# Nanobody mutations against a DUF1579 domain-containing protein

The nanobody covered a patch of strands and an adjoining loop on a DUF1579 domain-containing protein from Bacillota. Aromatic and small nonpolar side chains shared this surface with glutamines and charged residues. Structures and binding outcomes were all computed, and nothing was measured.

Target: MNEKALTAWLGQWEIERKDSNGKIIEVARLRPNHITDVGLNMFRDFLLGNISDGEIKYVVLGNSATVPADSDALLGAEQFRKQVTFQAADQATTGKLYTELYIADTEANGFKTEEIGWFAGASATGTANSGIMIARVLYSRQKTNLESWTIRRTDTIARG

Starting nanobody: QVQLVESGGGLVQPGGSLRLSCAASGSISSMFLIGWYRQAPGEQRESVASMYSWGFKLYADSVKGRFTISRDNAKNTVALQMNSLKPEDTAVYYCHAISREDKKGTQYWGQGTQVTVSS

In silico complex, binder last:
Amino acid sequence: MNEKALTAWLGQWEIERKDSNGKIIEVARLRPNHITDVGLNMFRDFLLGNISDGEIKYVVLGNSATVPADSDALLGAEQFRKQVTFQAADQATTGKLYTELYIADTEANGFKTEEIGWFAGASATGTANSGIMIARVLYSRQKTNLESWTIRRTDTIARG
Amino acid sequence: QVQLVESGGGLVQPGGSLRLSCAASGSISSMFLIGWYRQAPGEQRESVASMYSWGFKLYADSVKGRFTISRDNAKNTVALQMNSLKPEDTAVYYCHAISREDKKGTQYWGQGTQVTVSS
């Protein structure tokens, strides 16, 4: 009899906003979000050996407030993307990793953020809408050049 | 490159306390993570306590409520206050850091300091 482990790919994310002096304006912790259908299929295809690159490479901001669906493959209205600035395995928790993006005060201004997406895989480049969007969440905030943002994502591959 | 040097280990009776200190040659405020691992004879090295750059602290279940990690940016040190020590806490304790100097994070380890808890 074969026992199959239940695997849950769980995402959590937070944002830290700082003013020009480095003072924390806000730290917002948001609840877990679902991984998209295309994100789950990317992981499946990695395990099958059909792809070899599942790296989370870009954090992407857009201005669509459309409610997230598991079938989403793109942001509703991409406005800005940047390559993740740091990533690491958690040194204590099996299956847990961190992905971080720093957005400088001079970046990502001139539009209202309504959504955040994480894009992965070999097709994820600096080109708008490129890559496999593994997650999409809503976050409504007008960024200005008076603040910087740090967006952190925690992904956990847990036993069932 | 960063060097980490531990101090404060020693012999202590069960129920006692020790304070470990880790001095770093680079700024600890710029590390992604800095913390403590321990290794008992014949065991795998395990995480004990970690402090992330945004202030989050993570403790192993076996030490929660007994151990406290803290940092002193002026002295460029990280400390582990170990209270209510038990014989199972006996191990070599290593300071560990993950640097932000590259995207994937370079890891640094200290040489270790022995902690022995026995009556």

Numbering is sequential along each chain, with no antibody scheme applied. At the start, the binder's F32, Y52 and W54 gathered around target Y98, while CDR3 ran past target Q87 and formed salt bridges with target E55 and E100.

## F56R and K104R

This pair left predicted binding about the same as in the starting design. In CDR2, F56 had no steady contact, whereas R56 formed a salt bridge with target E14, close to the like charge of target R29. In CDR3, R104 kept the lysine's salt bridge to target E55 but lost its hydrogen bond to Q87. Gains and losses may have cancelled.

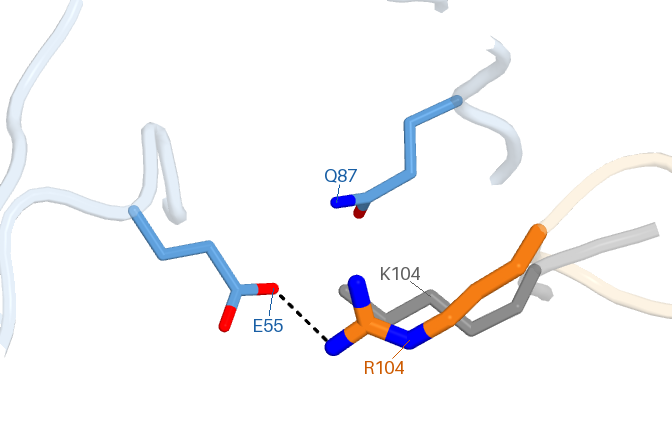
K104R beside target E55 and Q87, with the old side chain gray, the new one orange and target residues blue, as in all close-ups. These views use one predicted model apiece and draw its polar contacts as dashes; some don't hold up in repeat predictions, and the text doesn't count them.

## K104R

Alone, K104R was neither a better nor a poorer predicted binder. Arginine preserved the positive charge and the salt bridge to target E55, while giving up the contacts with target Q87. Those side-chain contacts appeared to matter little.

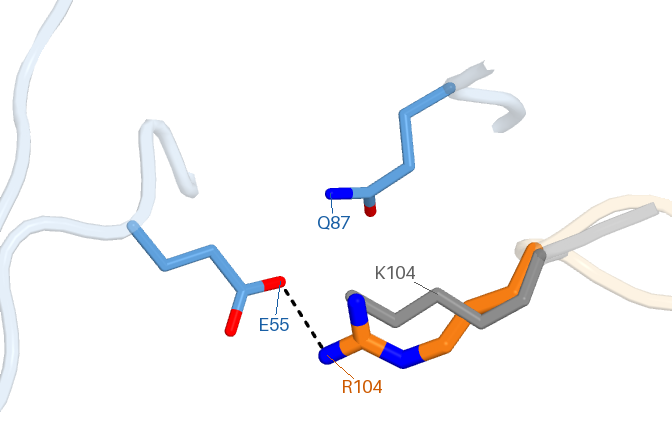
K104R with target E55 and Q87.

## F32Y and Y52F

These mutations made a poorer predicted binder. F32 in CDR1 had rested against target F86, A88 and Y98, and Y52 in CDR2 had hydrogen-bonded to target D90 and Y98. The variant added a hydroxyl to one ring and removed it from the other. It could not be placed reliably, so its contacts were unknown.

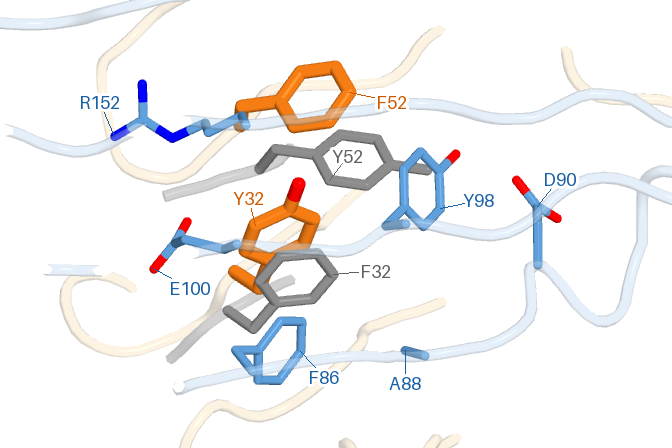
F32Y and Y52F with target F86, A88, D90, Y98, E100 and R152.

## Y52F

Y52F by itself was also a poorer predicted binder, again without a dependable pose. Phenylalanine retains the ring but cannot make the hydrogen bonds to target D90 and Y98, suggesting that the hydroxyl helped anchor the starting design.

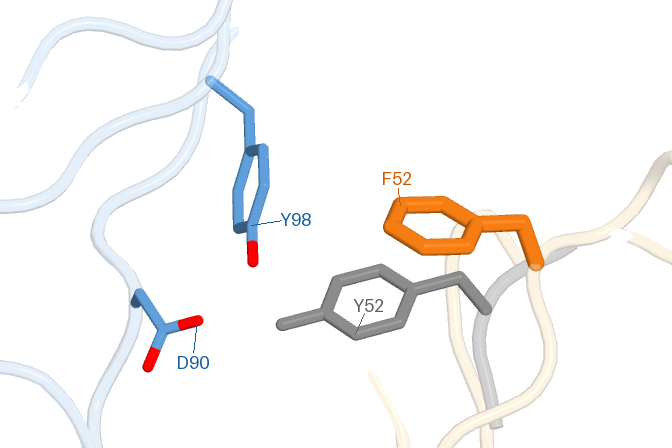
Y52F with target D90 and Y98.

## Y52L and G105L

A poorer predicted binder resulted from this pair. Leucine removed both ring and hydroxyl at binder position 52 and added bulk in CDR3, where G105 had only grazed target F86. The pose was uncertain, and the effects could not be separated.

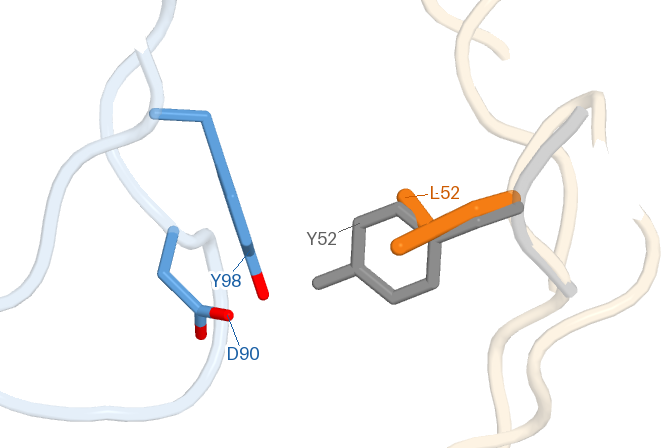
Y52L with target D90 and Y98, the variant laid onto the earlier design's pose.

## Q107N

Q107N was a far better predicted binder and became the best design so far. At the end of CDR3, glutamine had scarcely reached target Q91. Asparagine, one methylene shorter, packed against Q91 and hydrogen-bonded to the backbone of target A89 and Q91. Its amide probably sat at a better distance to grip this loop.

The pose also shifted. Binder I98 settled against target D90 and Y98, and F56 against target R29, while framework Y37 and S47 lost their contacts with target Q91 and A92, respectively.

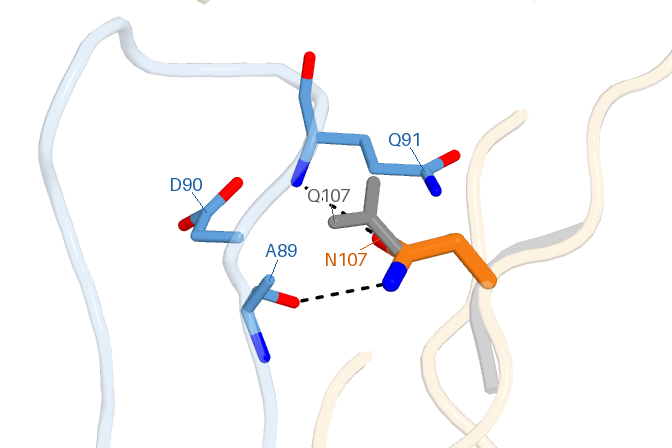
Q107N with target A89, D90 and Q91, the old binder laid onto the variant's pose.

## K104Q

Added to the Q107N design, K104Q made no real difference to predicted binding and was not kept. In this pose the lysine only packed against target Q87, which glutamine just brushed. A positive charge here seemed dispensable.

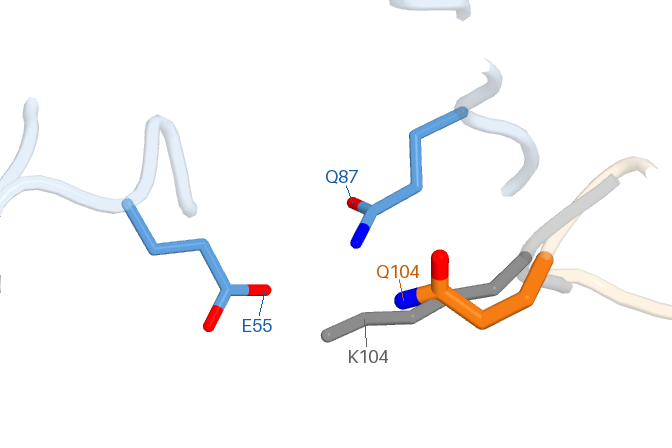
K104Q with target E55 and Q87.

## F56R and L58D

Together these gave a better predicted binder, and both joined Q107N in the best design so far. R56 exchanged the phenylalanine's packing on target R29 for a salt bridge with target E14, though it remained near R29's positive charge. CDR2 position 58 had no steady target contact as either leucine or aspartate.

The salt bridge was a plausible cause, but neither mutation was tested alone, and F56R had brought no gain when paired with K104R in the starting design.

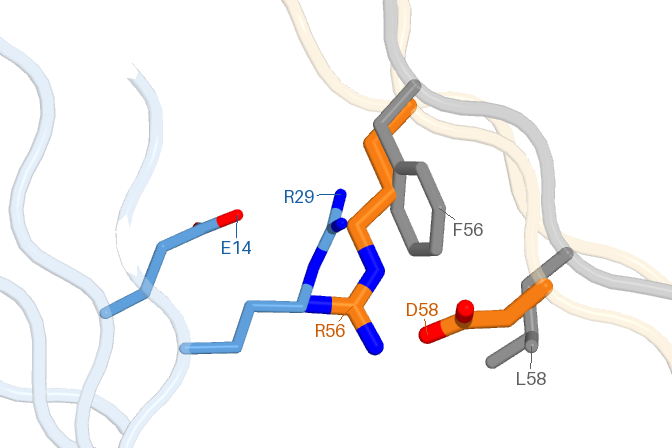
F56R and L58D with target E14 and R29.

## H96I and G105Q

Against the new best design so far, this CDR3 variant was a poorer predicted binder. H96 had packed on target A92, whereas isoleucine hardly touched Q91. Q105 kept glycine's backbone hydrogen bond with target Q87, packed on F86 and A88, and hydrogen-bonded to the A89 backbone. However, the pose moved, breaking the salt bridge from binder R56 to target E14 and the hydrogen bond from binder Y52 to target Y98. The local gains may have cost more elsewhere.

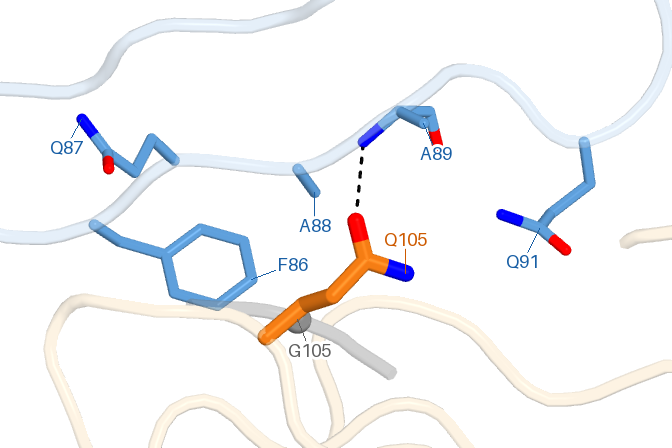
G105Q with target F86, Q87, A88, A89 and Q91.

## I98L and K104R

The variant carrying both was a poorer predicted binder. In CDR3, leucine leaned on target F86 and A88 instead of D90 and Y98. R104 gained a salt bridge to target E55 and a hydrogen bond to Q87, but binder G105 and N107 lost their bonds to the backbone of target Q87 and A89. Since K104R alone had been neutral earlier, the altered branching at binder position 98 was the likelier cause.

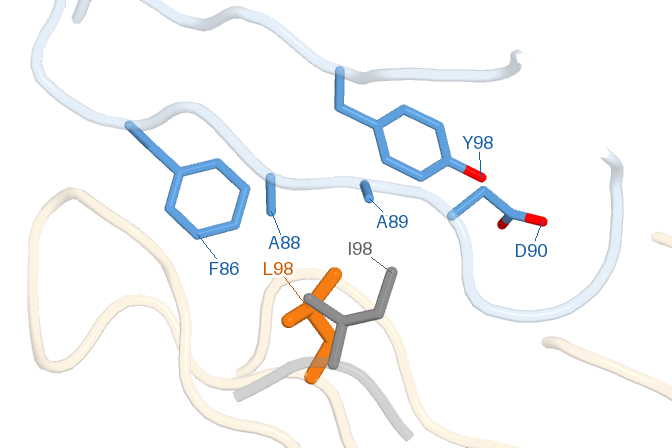
I98L with target F86, A88, A89, D90 and Y98.

## F32W and N107Y

These larger aromatics produced a far poorer predicted binder. W32 preserved the packing on target F86 and Y98 and added a hydrogen bond to target E100. Y107 packed on target A89 and Q91 and still bonded to the A89 backbone, but no longer to that of Q91. Binder Y52 also stopped packing on target Y98. Either ring could have disturbed the close fit.

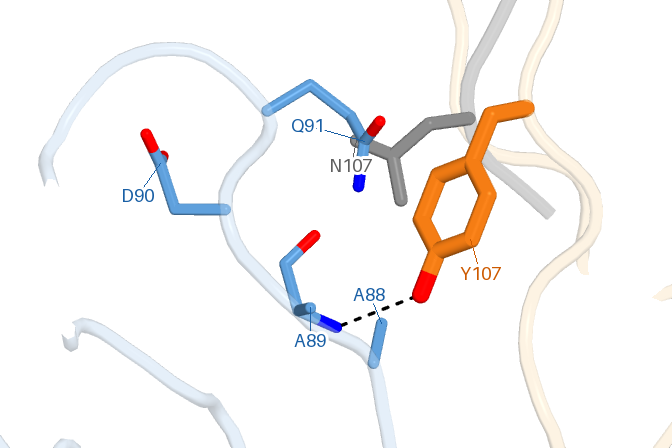
N107Y with target A88, A89, D90 and Q91.

## K103S and K104R

Predicted binding was essentially unchanged by this CDR3 pair, which was not carried forward. Serine lost the lysine's packing and hydrogen bond at target V84 but kept the backbone-to-backbone bond with Q87. R104 added a salt bridge to target E55 and a hydrogen bond to Q87. The main chain may have mattered more here than either side chain.

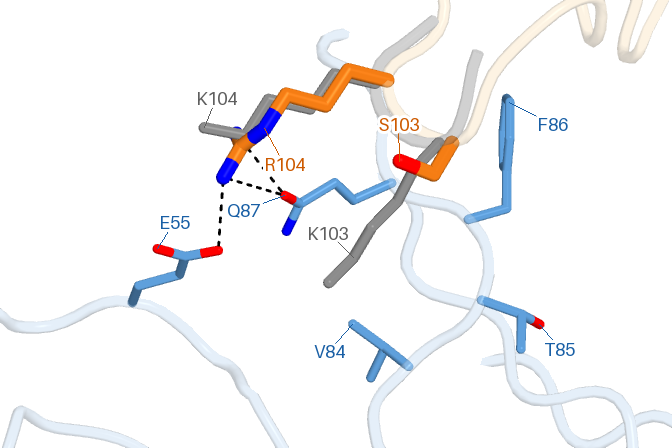
K103S and K104R with target E55, V84, T85, F86 and Q87.

## G105T

This single mutation yielded a far poorer predicted binder. Threonine packed on target A88, but the backbone hydrogen bonds from binder positions 103 and 105 to target Q87 both disappeared, as did packing by K103 and K104. Glycine's small size and flexibility probably let CDR3 lie close along the target strand.

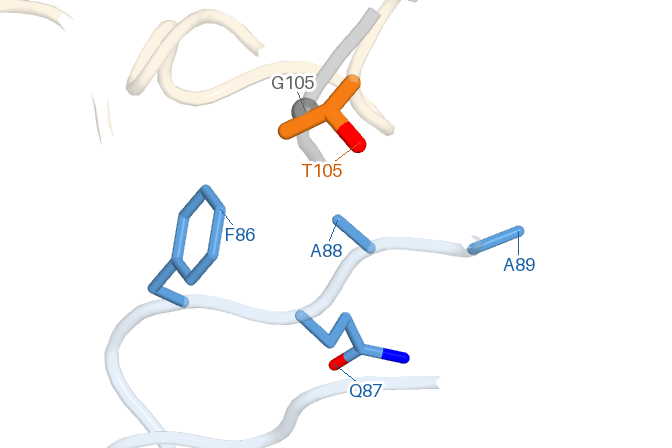
G105T with target F86, Q87, A88 and A89.

## G105D

G105D was likewise a far poorer predicted binder. Aspartate kept the backbone hydrogen bond with target Q87 and packed on A88, so the contacts did not explain the drop. Confining a charge against a nonpolar surface, or losing glycine's backbone freedom, could have been responsible.

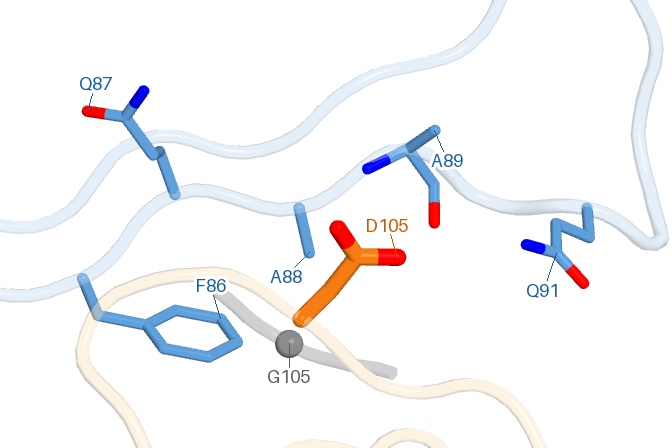
G105D with target F86, Q87, A88, A89 and Q91.

## I98G and S99L

With these CDR3 mutations, the nanobody was a far poorer predicted binder. Glycine removed the isoleucine's packing on target D90 and Y98, while leucine, like serine before it, only skimmed target F86. The pose shifted and binder Y52 lost its hold on target Y98. Lost central packing was a reasonable explanation, although S99L may have contributed.

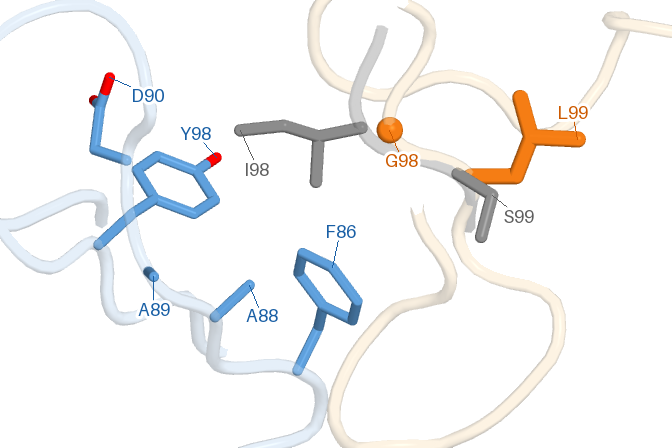
I98G and S99L with target F86, A88, A89, D90 and Y98.

## Y52F and K103S

This combination was about as good a predicted binder as the best design so far, which stayed in place. F52 still packed on target Y98 without the hydrogen bond, and S103 kept the backbone bond to target Q87 while releasing V84. Y52F had hurt the starting design, where the hydroxyl also reached target D90. That bond was already absent here, and N107's grip on the loop may have made the hydroxyl less important.

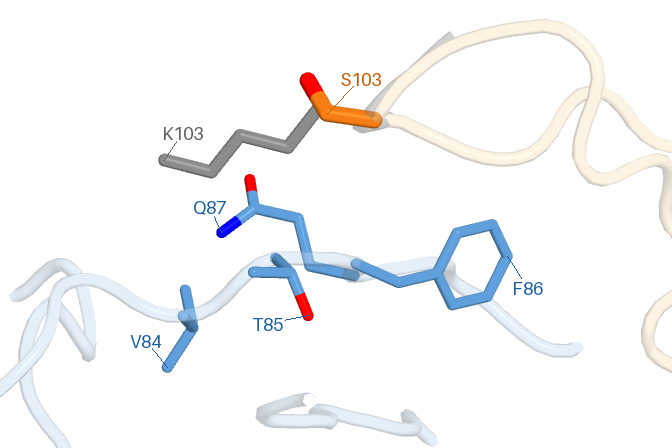
K103S with target V84, T85, F86 and Q87.

## G105Y

Tyrosine here made a poorer predicted binder. It packed on target F86, A88 and A89 but lost glycine's backbone bond to Q87. As the pose moved, binder R56 parted from target E14, and binder Y52 switched its hydrogen bond from target Y98 to D90. The ring's packing may explain why it cost less than threonine or aspartate.

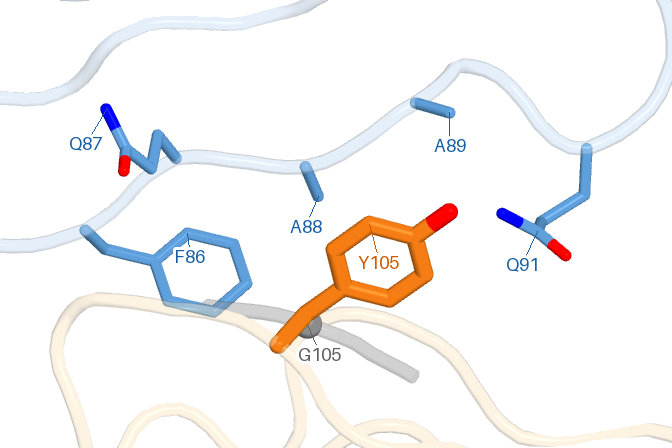
G105Y with target F86, Q87, A88, A89 and Q91.

## F32L and N107R

The outcome of this pair was a far poorer predicted binder, with no trustworthy pose. Leucine replaced the ring that had packed on target F86 and Y98, and a long, charged arginine replaced the amide bonded to the backbone of target A89 and Q91. Either loss could have been responsible.

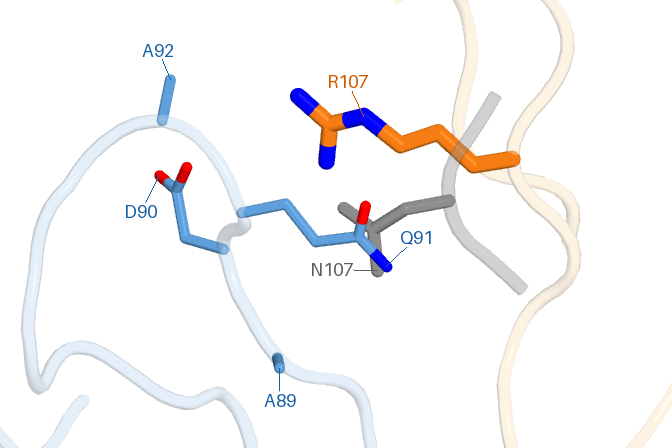
N107R with target A89, D90, Q91 and A92.

## The final design and what the target wants

The best design overall carried F56R, L58D and Q107N. It was a far better predicted binder than the start, with a confidently modelled interface.

Final nanobody: QVQLVESGGGLVQPGGSLRLSCAASGSISSMFLIGWYRQAPGEQRESVASMYSWGRKDYADSVKGRFTISRDNAKNTVALQMNSLKPEDTAVYYCHAISREDKKGTNYWGQGTQVTVSS

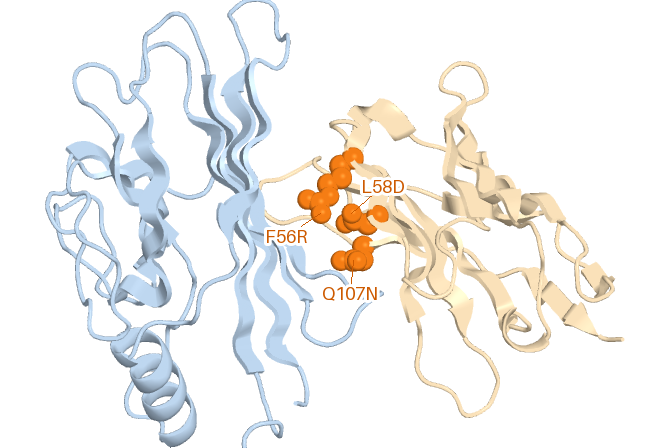
The final complex, with the target pale blue, the binder pale orange and side chains that differ from the start as orange spheres.

The predictions favored a binder that held the target's backbone closely. The clearest preferences were asparagine at binder position 107, whose short amide reached target A89 and Q91, and glycine at 105, beside target Q87. Every variant that replaced this glycine was a poorer predicted binder, even when it added contacts.

Around target F86, D90 and Y98, the predictions favored keeping binder F32, I98 and an aromatic ring at 52, although the mutations at 32 and 98 were never isolated. Tyrosine was the safer choice at 52, since phenylalanine was tolerated only in the later design, alongside K103S. Binder R56, facing target E14, was favored together with D58.

Binder positions 103 and 104 were permissive, and a salt bridge from 104 to target E55 brought no evident gain. The changes to avoid, on these predictions, were any side chain at binder position 105, a bulky one at 107, and loss of packing at 98.